User: The target is a DUF676 domain-containing protein from Serendipita indica, possibly just one domain of it, and the binder is a nanobody.

Target sequence: MSKPEIKDYGFKELFPGKEPVVDVVAIHGLDGHRENTWTDGGILWLRHFLPLSLPRARVLTYGYDADTQHETCVSTQNIHRHAQKLAQSLSMNRKDDPRRPIIFIAHDLGGIILKKVYQMNDNSTRC

Starting nanobody: EVQLVESGGGLVQAGGSLGLSCSASGLDVKKRSMGWYRQAPGKQREFVARISYRGNTYYADTVKGRFTISRDNAKNTVYLQMNSLKPEDTAVYYCSSRGGFFGTYWGQGTLVTVSS

Predicted complex (target, then binder):
């Protein structure tokens, strides 16, 4: 049995939703974490508050290696690589219900990665 | 309320050493990206060092090999050990926390003066 993988990356389901009709997908930014970014005062609000308002939402958070040596700089190639991984992971996570609507909550760099995912999908439409 | 309080600043001769501390309350240093920045008179605030929530450390090129960032999770404190100090290191040093949705937190700063 291999050692456990790092638990900070990929999708984590924070709330399954009651007969879910929408997926809410949170994408953290620079130096973020799929739980710590959305936690303040010890409360992970995506888990503790959002289901009260949206009981039929399946709530997911996505983690990726957003540690940066530099204050402002992330390479274009790193953004592309993260976007590819996000797109692939999202497709796999949703393979049983691929047409369920998605609401994205994106912070900082997470928004740039999300925009890149949509740019890649636009290009692939011609294929 | 989040507070970051720096201490340990002072006057030191070139070639000397000084240790800075940043005591945090209202957040866990082990769960955030913690860093040190500095601002010299008439200059913009610049990055010095960062420690990620995973414990990875990053340094500005101007301080590599001389400065070491570390943390003590039990004391909820971040440190900056500064060795081989130069007059160019004279600045107000700020502790910071980033990576959270609600923004970056800053301390009030501690003055480090390096004399010739």
């Amino acid at each position: 049995m291999s050692k456990p993988e790092i638990k900070d990356y990929g999708f984590k389901e924070l709330f399954p939703g009651k007969e879910p009709v929408v997926d809410v997908v949170a994408i953290h930014g620079l130096d973020g974490h799929r739980e710590n970014t959305w936690t303040d005062g010890g409360i992970l609000w995506l888990r503790h508050f959002l289901p009260l308002s949206l009981p039929r939402a399946r709530v997911l958070t996505y983690g990726y290696d957003a540690d940066t040596q530099h204050e402002t700089c992330v390479s274009t190639q790193n953004i592309h690589r993260h976007a590819q991984k996000l797109a692939q992971s999202l497709s796999m996570n949703r393979k049983d219900d691929p047409r369920r609507p998605i609401i994205f909550i994106a912070h900082d760099l997470g928004g740039i990665i999300l925009k890149k995912v949509y740019q890649m999908n636009d290009n692939s439409t011609r294929c | 309320e989040v507070q970051l309080v720096e201490s340990g600043g002072g006057l030191v001769q070139a070639g000397g050493s000084l240790g800075l501390s940043c005591s945090a309350s209202g957040l866990d240093v082990k769960k955030r990206s913690m860093g040190w920045y500095r601002q010299a008179p008439g200059k913009q605030r610049e990055f010095v060092a960062r420690i990620s929530y995973r414990g990875n450390t990053y340094y500005a090129d101007t301080v590599k090999g001389r400065f070491t960032i570390s943390r003590d999770n039990a004391k909820n404190t971040v440190y900056l050990q500064m060795n081989s100090l130069k007059p160019e290191d004279t600045a107000v040093y700020y502790c910071s926390s980033r990576g959270g949705f609600f923004g970056t937190y800053w301390g009030q700063g501690t003055l480090v003066t390096v004399s010739s």

Where is the site?

Model: It spans the target's loops around Asp31, Asp40 and Asp67 to Glu71, helical residues Asn36 to Trp38 and Trp45, and a strand carrying Ile105 and His107. Numbering is sequential along each chain, without an antibody scheme. All structures and outcomes here are computed, not measured.

User: What does G100S do in the nanobody's CDR3?

Model: Gly100 only grazes target Thr37 and His107. The mutation is predicted to be beneficial. Ser100 hydrogen-bonds to target His107 through its backbone, and binder Phe102 gains contact with target Trp38 and Thr39. Serine, being less flexible, may steady the loop. This becomes the parent sequence.

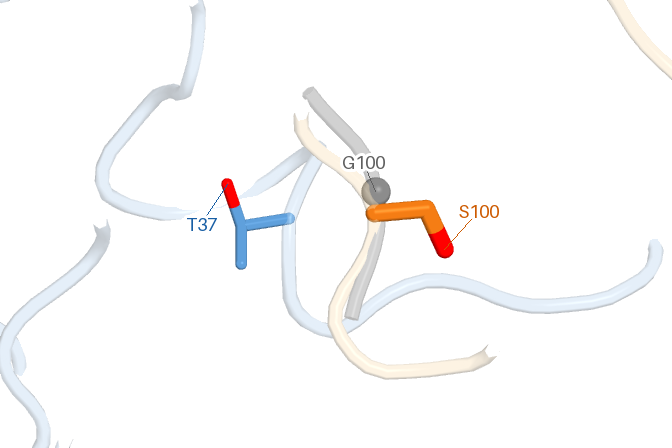
G100S near target Thr37, with old side chains gray, new ones orange and target residues blue in the close-ups. The close-ups each come from a single predicted structure, whose polar contacts are dashed; the text goes by what most predictions agree on, which may be fewer bonds.

User: What about Y58V in CDR2?

Model: Tyr58 lies against target Asp67, Thr68 and Gln69. The change is predicted to be neutral, so the parent stays. Valine touches target Gln69 and His70, and binder Arg50 gains a hydrogen bond to the target's Glu71 backbone, perhaps offsetting the lost ring.

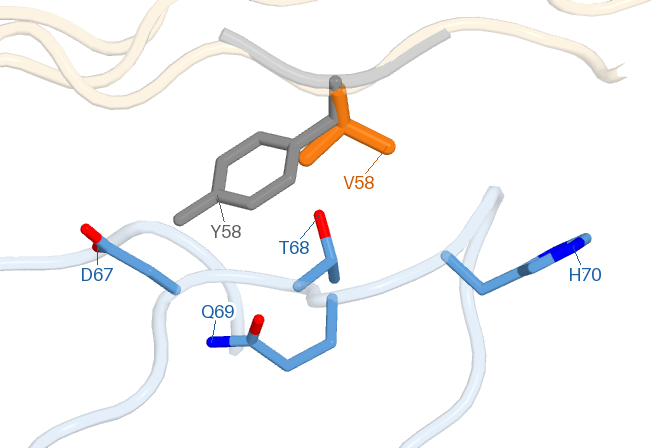
Y58V beside target Asp67 to His70.

User: And Y58V together with F101H?

Model: Besides Tyr58's loop contacts, this involves Phe101, which rests against target Thr37, Trp38 and His107 and shares a backbone hydrogen bond with Thr37. The design comes out behind in the prediction. His101 keeps those contacts, while Val58 touches only target Gln69. Since Y58V alone is neutral, the polar histidine probably suits this largely aromatic patch less well.

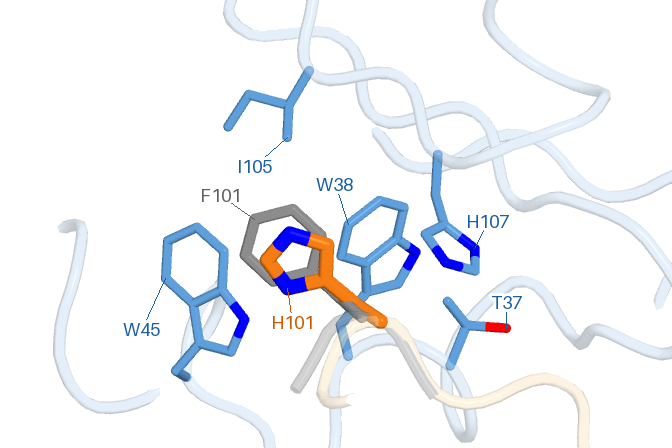
F101H among target Thr37, Trp38 and His107.

User: How do R32Y, Y53R and F101K fare together?

Model: Arg32 hydrogen-bonds to the target backbone at Asn36 and Thr39, Tyr53 leans on target His33, and Phe101 occupies the Trp38 patch. This combination is expected to reduce affinity sharply. Tyr32 keeps the hydrogen bonds and Arg53 gains a salt bridge to target Asp8, but binder Arg50 and Ser52 lose their bonds to target Asp31 and Asp67. Lysine's charge may also suit the patch poorly, though no mutation is isolated.

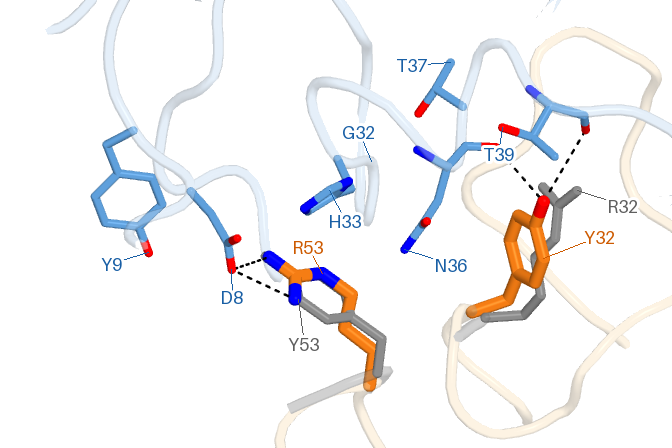
Y53R and R32Y near target Asp8, His33, Asn36 and Thr39.

User: What if S33A accompanies Y58V?

Model: Ser33 in CDR1 touches target Asp31, and Tyr58 lies along target Asp67 to Gln69. The pair is expected to enhance affinity and becomes the parent sequence. Ala33 still touches Asp31, Val58 meets target Gln69 and His70, and binder Arg50 hydrogen-bonds to the target backbone at His70 and Glu71. With Y58V neutral alone, dropping the serine hydroxyl probably contributes, possibly in concert with valine.

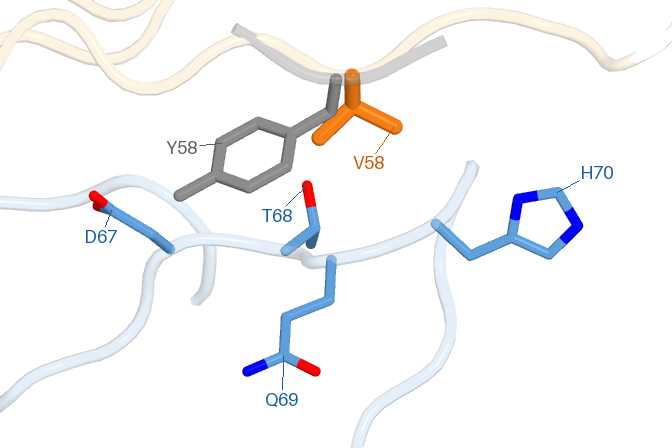
Y58V along target Asp67 to His70.

User: Next, K31Y with V58Y?

Model: Lys31 touches target Asn36 and hydrogen-bonds to it through its own backbone, while Val58 meets target Gln69 and His70. The prediction puts this design behind. Tyr31 preserves the Asn36 contacts, but Tyr58 misses His70, and binder Arg50 loses its bond to target Glu71. A poorer fit along that loop may be responsible.

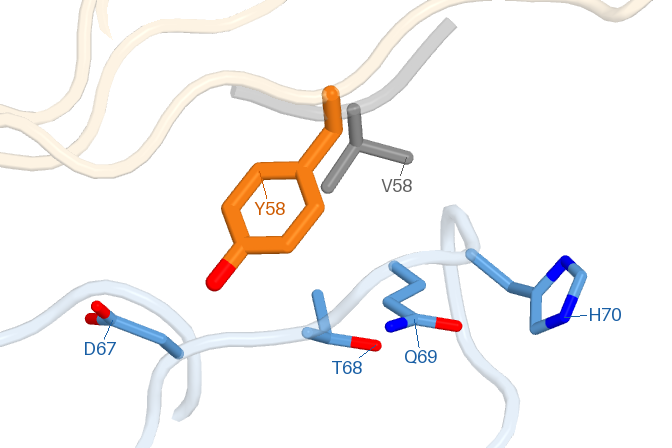
V58Y beside target Asp67 to His70.

User: What happens with R50Y and Y53I?

Model: Arg50 forms a salt bridge with target Asp31 and hydrogen bonds with Thr68, His70 and Glu71. Tyr53 touches target Asp8 and His33. The pair is predicted to be strongly deleterious. No reliable bound arrangement emerges, so the new contacts are unknown. Losing the charge that faces Asp31 is a plausible cause, but Y53I may contribute.

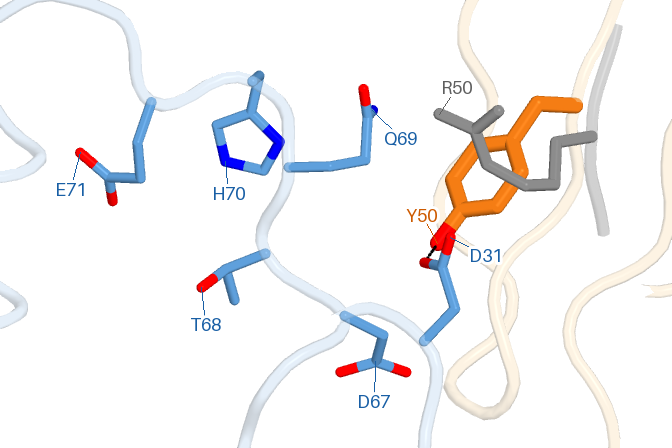
R50Y near target Asp31, Thr68, His70 and Glu71.

User: And R54H with V58M?

Model: Arg54 forms salt bridges with target Glu5, Asp65 and Asp67 and hydrogen-bonds to Tyr9, while Val58 sits by target Gln69 and His70. These mutations are expected to hurt. His54 hydrogen-bonds to Tyr9 and Asp67 without the salt bridges. Met58 shifts toward target Glu71, and binder Arg50 loses its bonds to that loop's backbone. Either loss could matter.

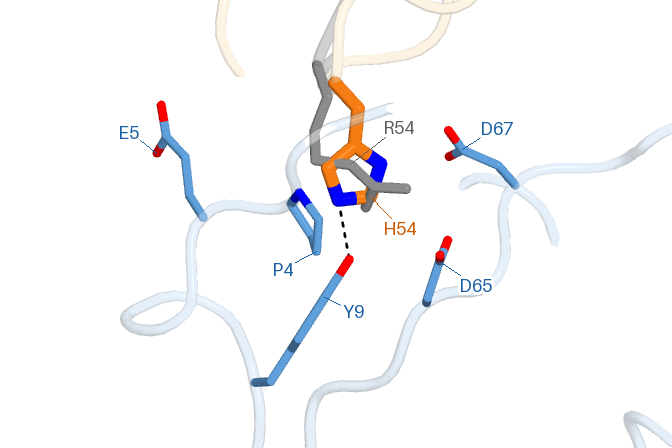
R54H near target Glu5, Tyr9, Asp65 and Asp67.

User: What does R54H do alone?

Model: Arg54 starts from the same acidic cluster on the target. The single mutation is predicted to be deleterious too. Histidine again bonds to target Tyr9 and Asp67, but being shorter and mostly uncharged, it probably cannot replace the salt bridges in this parent.

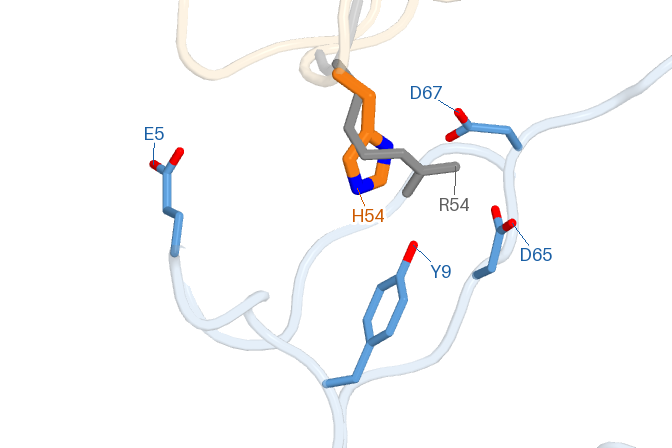
R54H facing target Glu5, Tyr9, Asp65 and Asp67.

User: How about T57I?

Model: Thr57 has no lasting contact with the target. The prediction is essentially unchanged, and the parent stays. Isoleucine makes no lasting contact either, which probably explains the indifference.

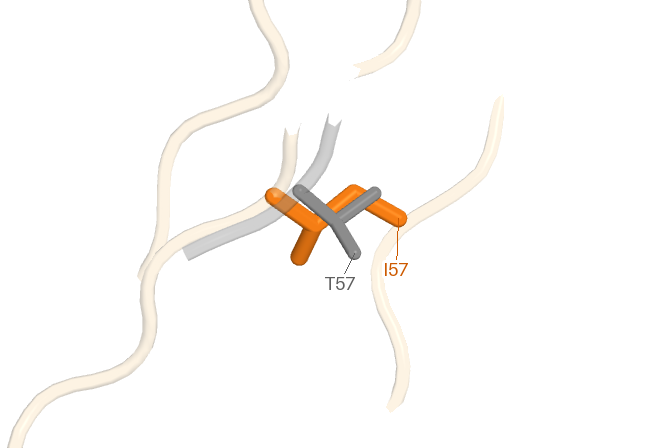
T57I, with no target residue close enough to draw.

User: What about R32F, S52L and R54H together?

Model: Arg32 bonds to the target backbone at Asn36 and Thr39, Ser52 hydrogen-bonds to target Asp67, and Arg54 engages the acidic cluster. This design comes out ahead in the prediction and becomes the parent sequence. Phe32 rests against target Asn36, Leu52 touches target Asp31 and Asp67, and His54 hydrogen-bonds to Asp67. Binder Phe101 also reaches target Ile105. Closer packing may outweigh the lost polar bonds. Because R54H alone is predicted to hurt, the gain presumably needs one or both companions.

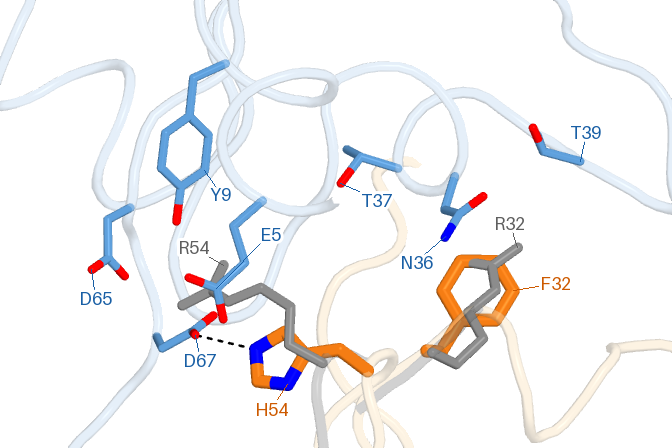
R54H and R32F near target Asn36, Thr39, Asp65 and Asp67.

User: What does Y53L do to this parent?

Model: Tyr53 leans on target His33. Leucine here is expected to reduce affinity. It still touches His33, but binder His54 loses its packing against target Asp67, and binder Phe101 loses target Ile105. The aromatic ring may help seat the wider interface.

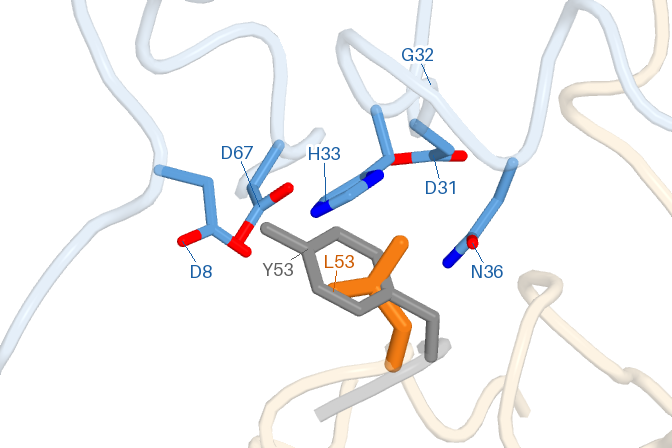
Y53L beside target Asp31, His33 and Asn36.

User: And H54K with F101M?

Model: His54 bonds to target Asp67, and Phe101 contacts target Thr37, Trp38, Ile105 and His107. The pair is expected to hurt. Lys54 makes salt bridges with target Asp65 and Asp67, but Met101 misses Ile105. Losing the ring may cost more than the charge returns, though the effects are not separated.

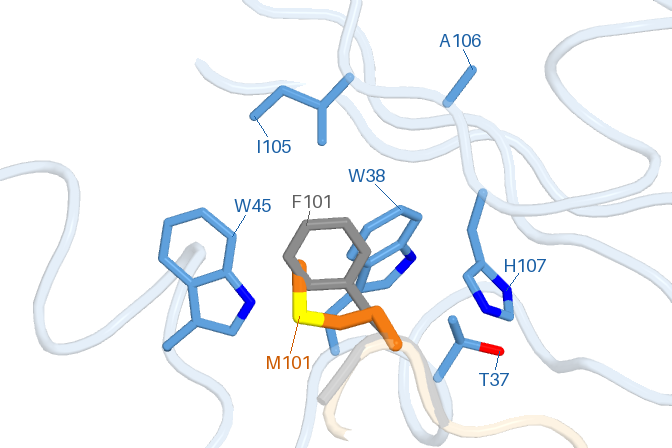
F101M among target Thr37, Trp38, Ile105 and His107.

User: How does Y53N with F101H compare?

Model: Tyr53 covers target His33, and Phe101 fills the patch around target Trp38. This design falls far behind in the prediction. Asn53 only skims the target's surface, and His101 lacks contact with target Ile105 and His107. Smaller, more polar side chains probably leave both places poorly filled.

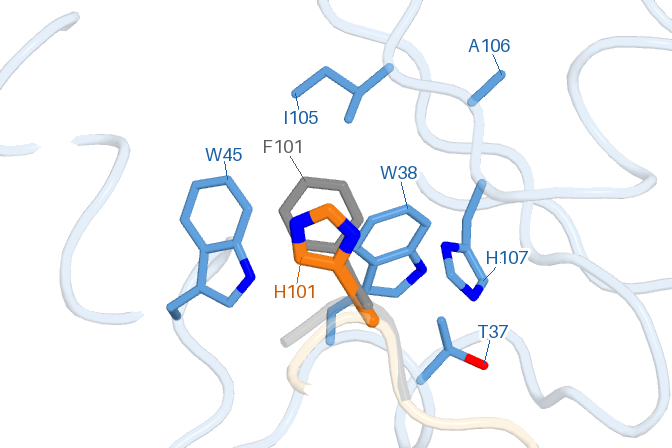
F101H near target Trp38, Ile105 and His107.

User: What about A33V, R50Y and R98L?

Model: All three original residues meet target Asp31, Ala33 by packing and the arginines by salt bridges. The combination is predicted to be severely deleterious. It yields no trustworthy pose. Stripping the positive charges from around Asp31 is a likely reason, though valine could also crowd it.

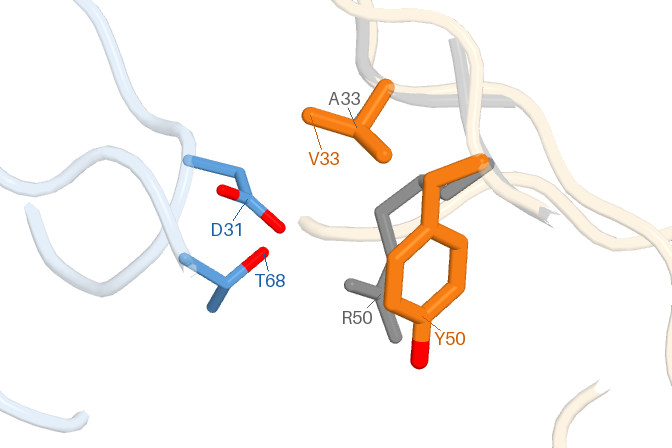
R50Y and A33V near target Asp31 and Thr68, with the variant laid onto the earlier design's pose.

User: And F32T with V58S?

Model: Phe32 rests against target Asn36, and Val58 against target Gln69 and His70. A large drop in affinity is predicted. Neither new residue keeps steady contact, and binder Lys31 loses its packing against Asn36. These small polar side chains probably offer too little surface.

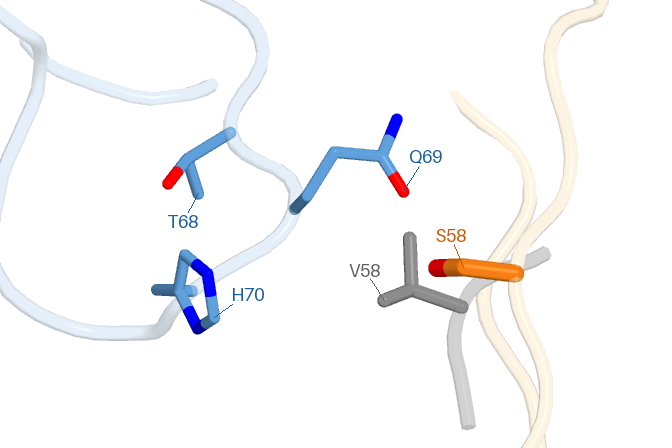
V58S beside target Thr68, Gln69 and His70.

User: What does K31Y do by itself?

Model: Lys31 touches target Asn36 and bonds to it through the binder backbone. The mutation is predicted to be neutral and is not kept. Tyr31 retains that bond and adds contact with target Thr39, while binder Phe32 loses Asn36, perhaps an even trade. This suggests V58Y lies behind the earlier paired loss, although the parent differs.

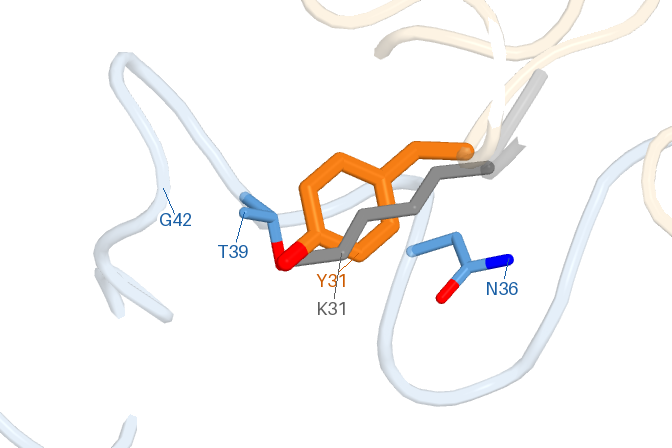
K31Y near target Asn36, Thr39 and Gly42.

User: Which design is best overall?

Model: The one carrying R32F, S33A, S52L, R54H, Y58V and G100S. It comes out far ahead of the start in the prediction, with a confidently modelled interface.

Final nanobody: EVQLVESGGGLVQAGGSLGLSCSASGLDVKKFAMGWYRQAPGKQREFVARILYHGNTVYADTVKGRFTISRDNAKNTVYLQMNSLKPEDTAVYYCSSRGSFFGTYWGQGTLVTVSS

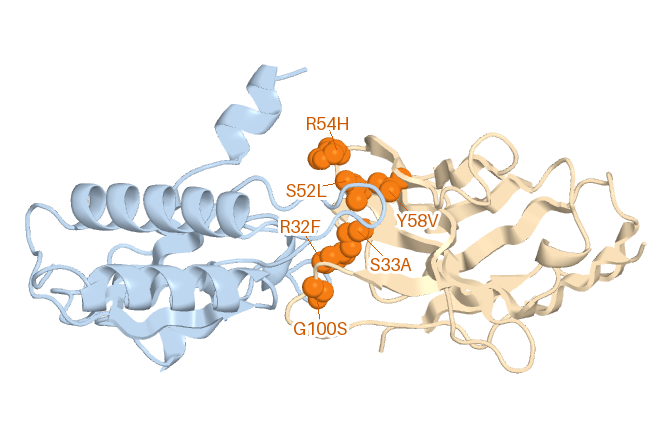
The final complex, with the target pale blue, the binder pale orange and side chains that differ from the start as orange spheres.

User: So what does this target want from a binder?

Model: The predictions favor positive charge at target Asp31, supplied by binder Arg50 and Arg98, with a small Ala33 alongside. They favor aromatic rings at binder 53, against target His33, and at binder 101, against target Trp38, Ile105 and His107. Binder Phe102 extends that packing to target Trp45, while the backbone of binder Gly99 to Phe101 bonds to target Thr37 and His107, with serine preferred over glycine at 100.

Nonpolar binder residues Phe32, Leu52 and Val58 suit the target's Asn36, Asp67 and Gln69 surfaces, although their support comes from combinations. Binder 54 depends on context: arginine is favored over histidine until Phe32 and Leu52 accompany the change. Binder 31 and 57 tolerate the substitutions tried.

The predictions argue against removing the arginines at target Asp31, replacing binder Tyr53 or Phe101, or putting small polar residues at both binder 32 and 58. Extra salt bridges elsewhere do not appear to make up for lost aromatic packing.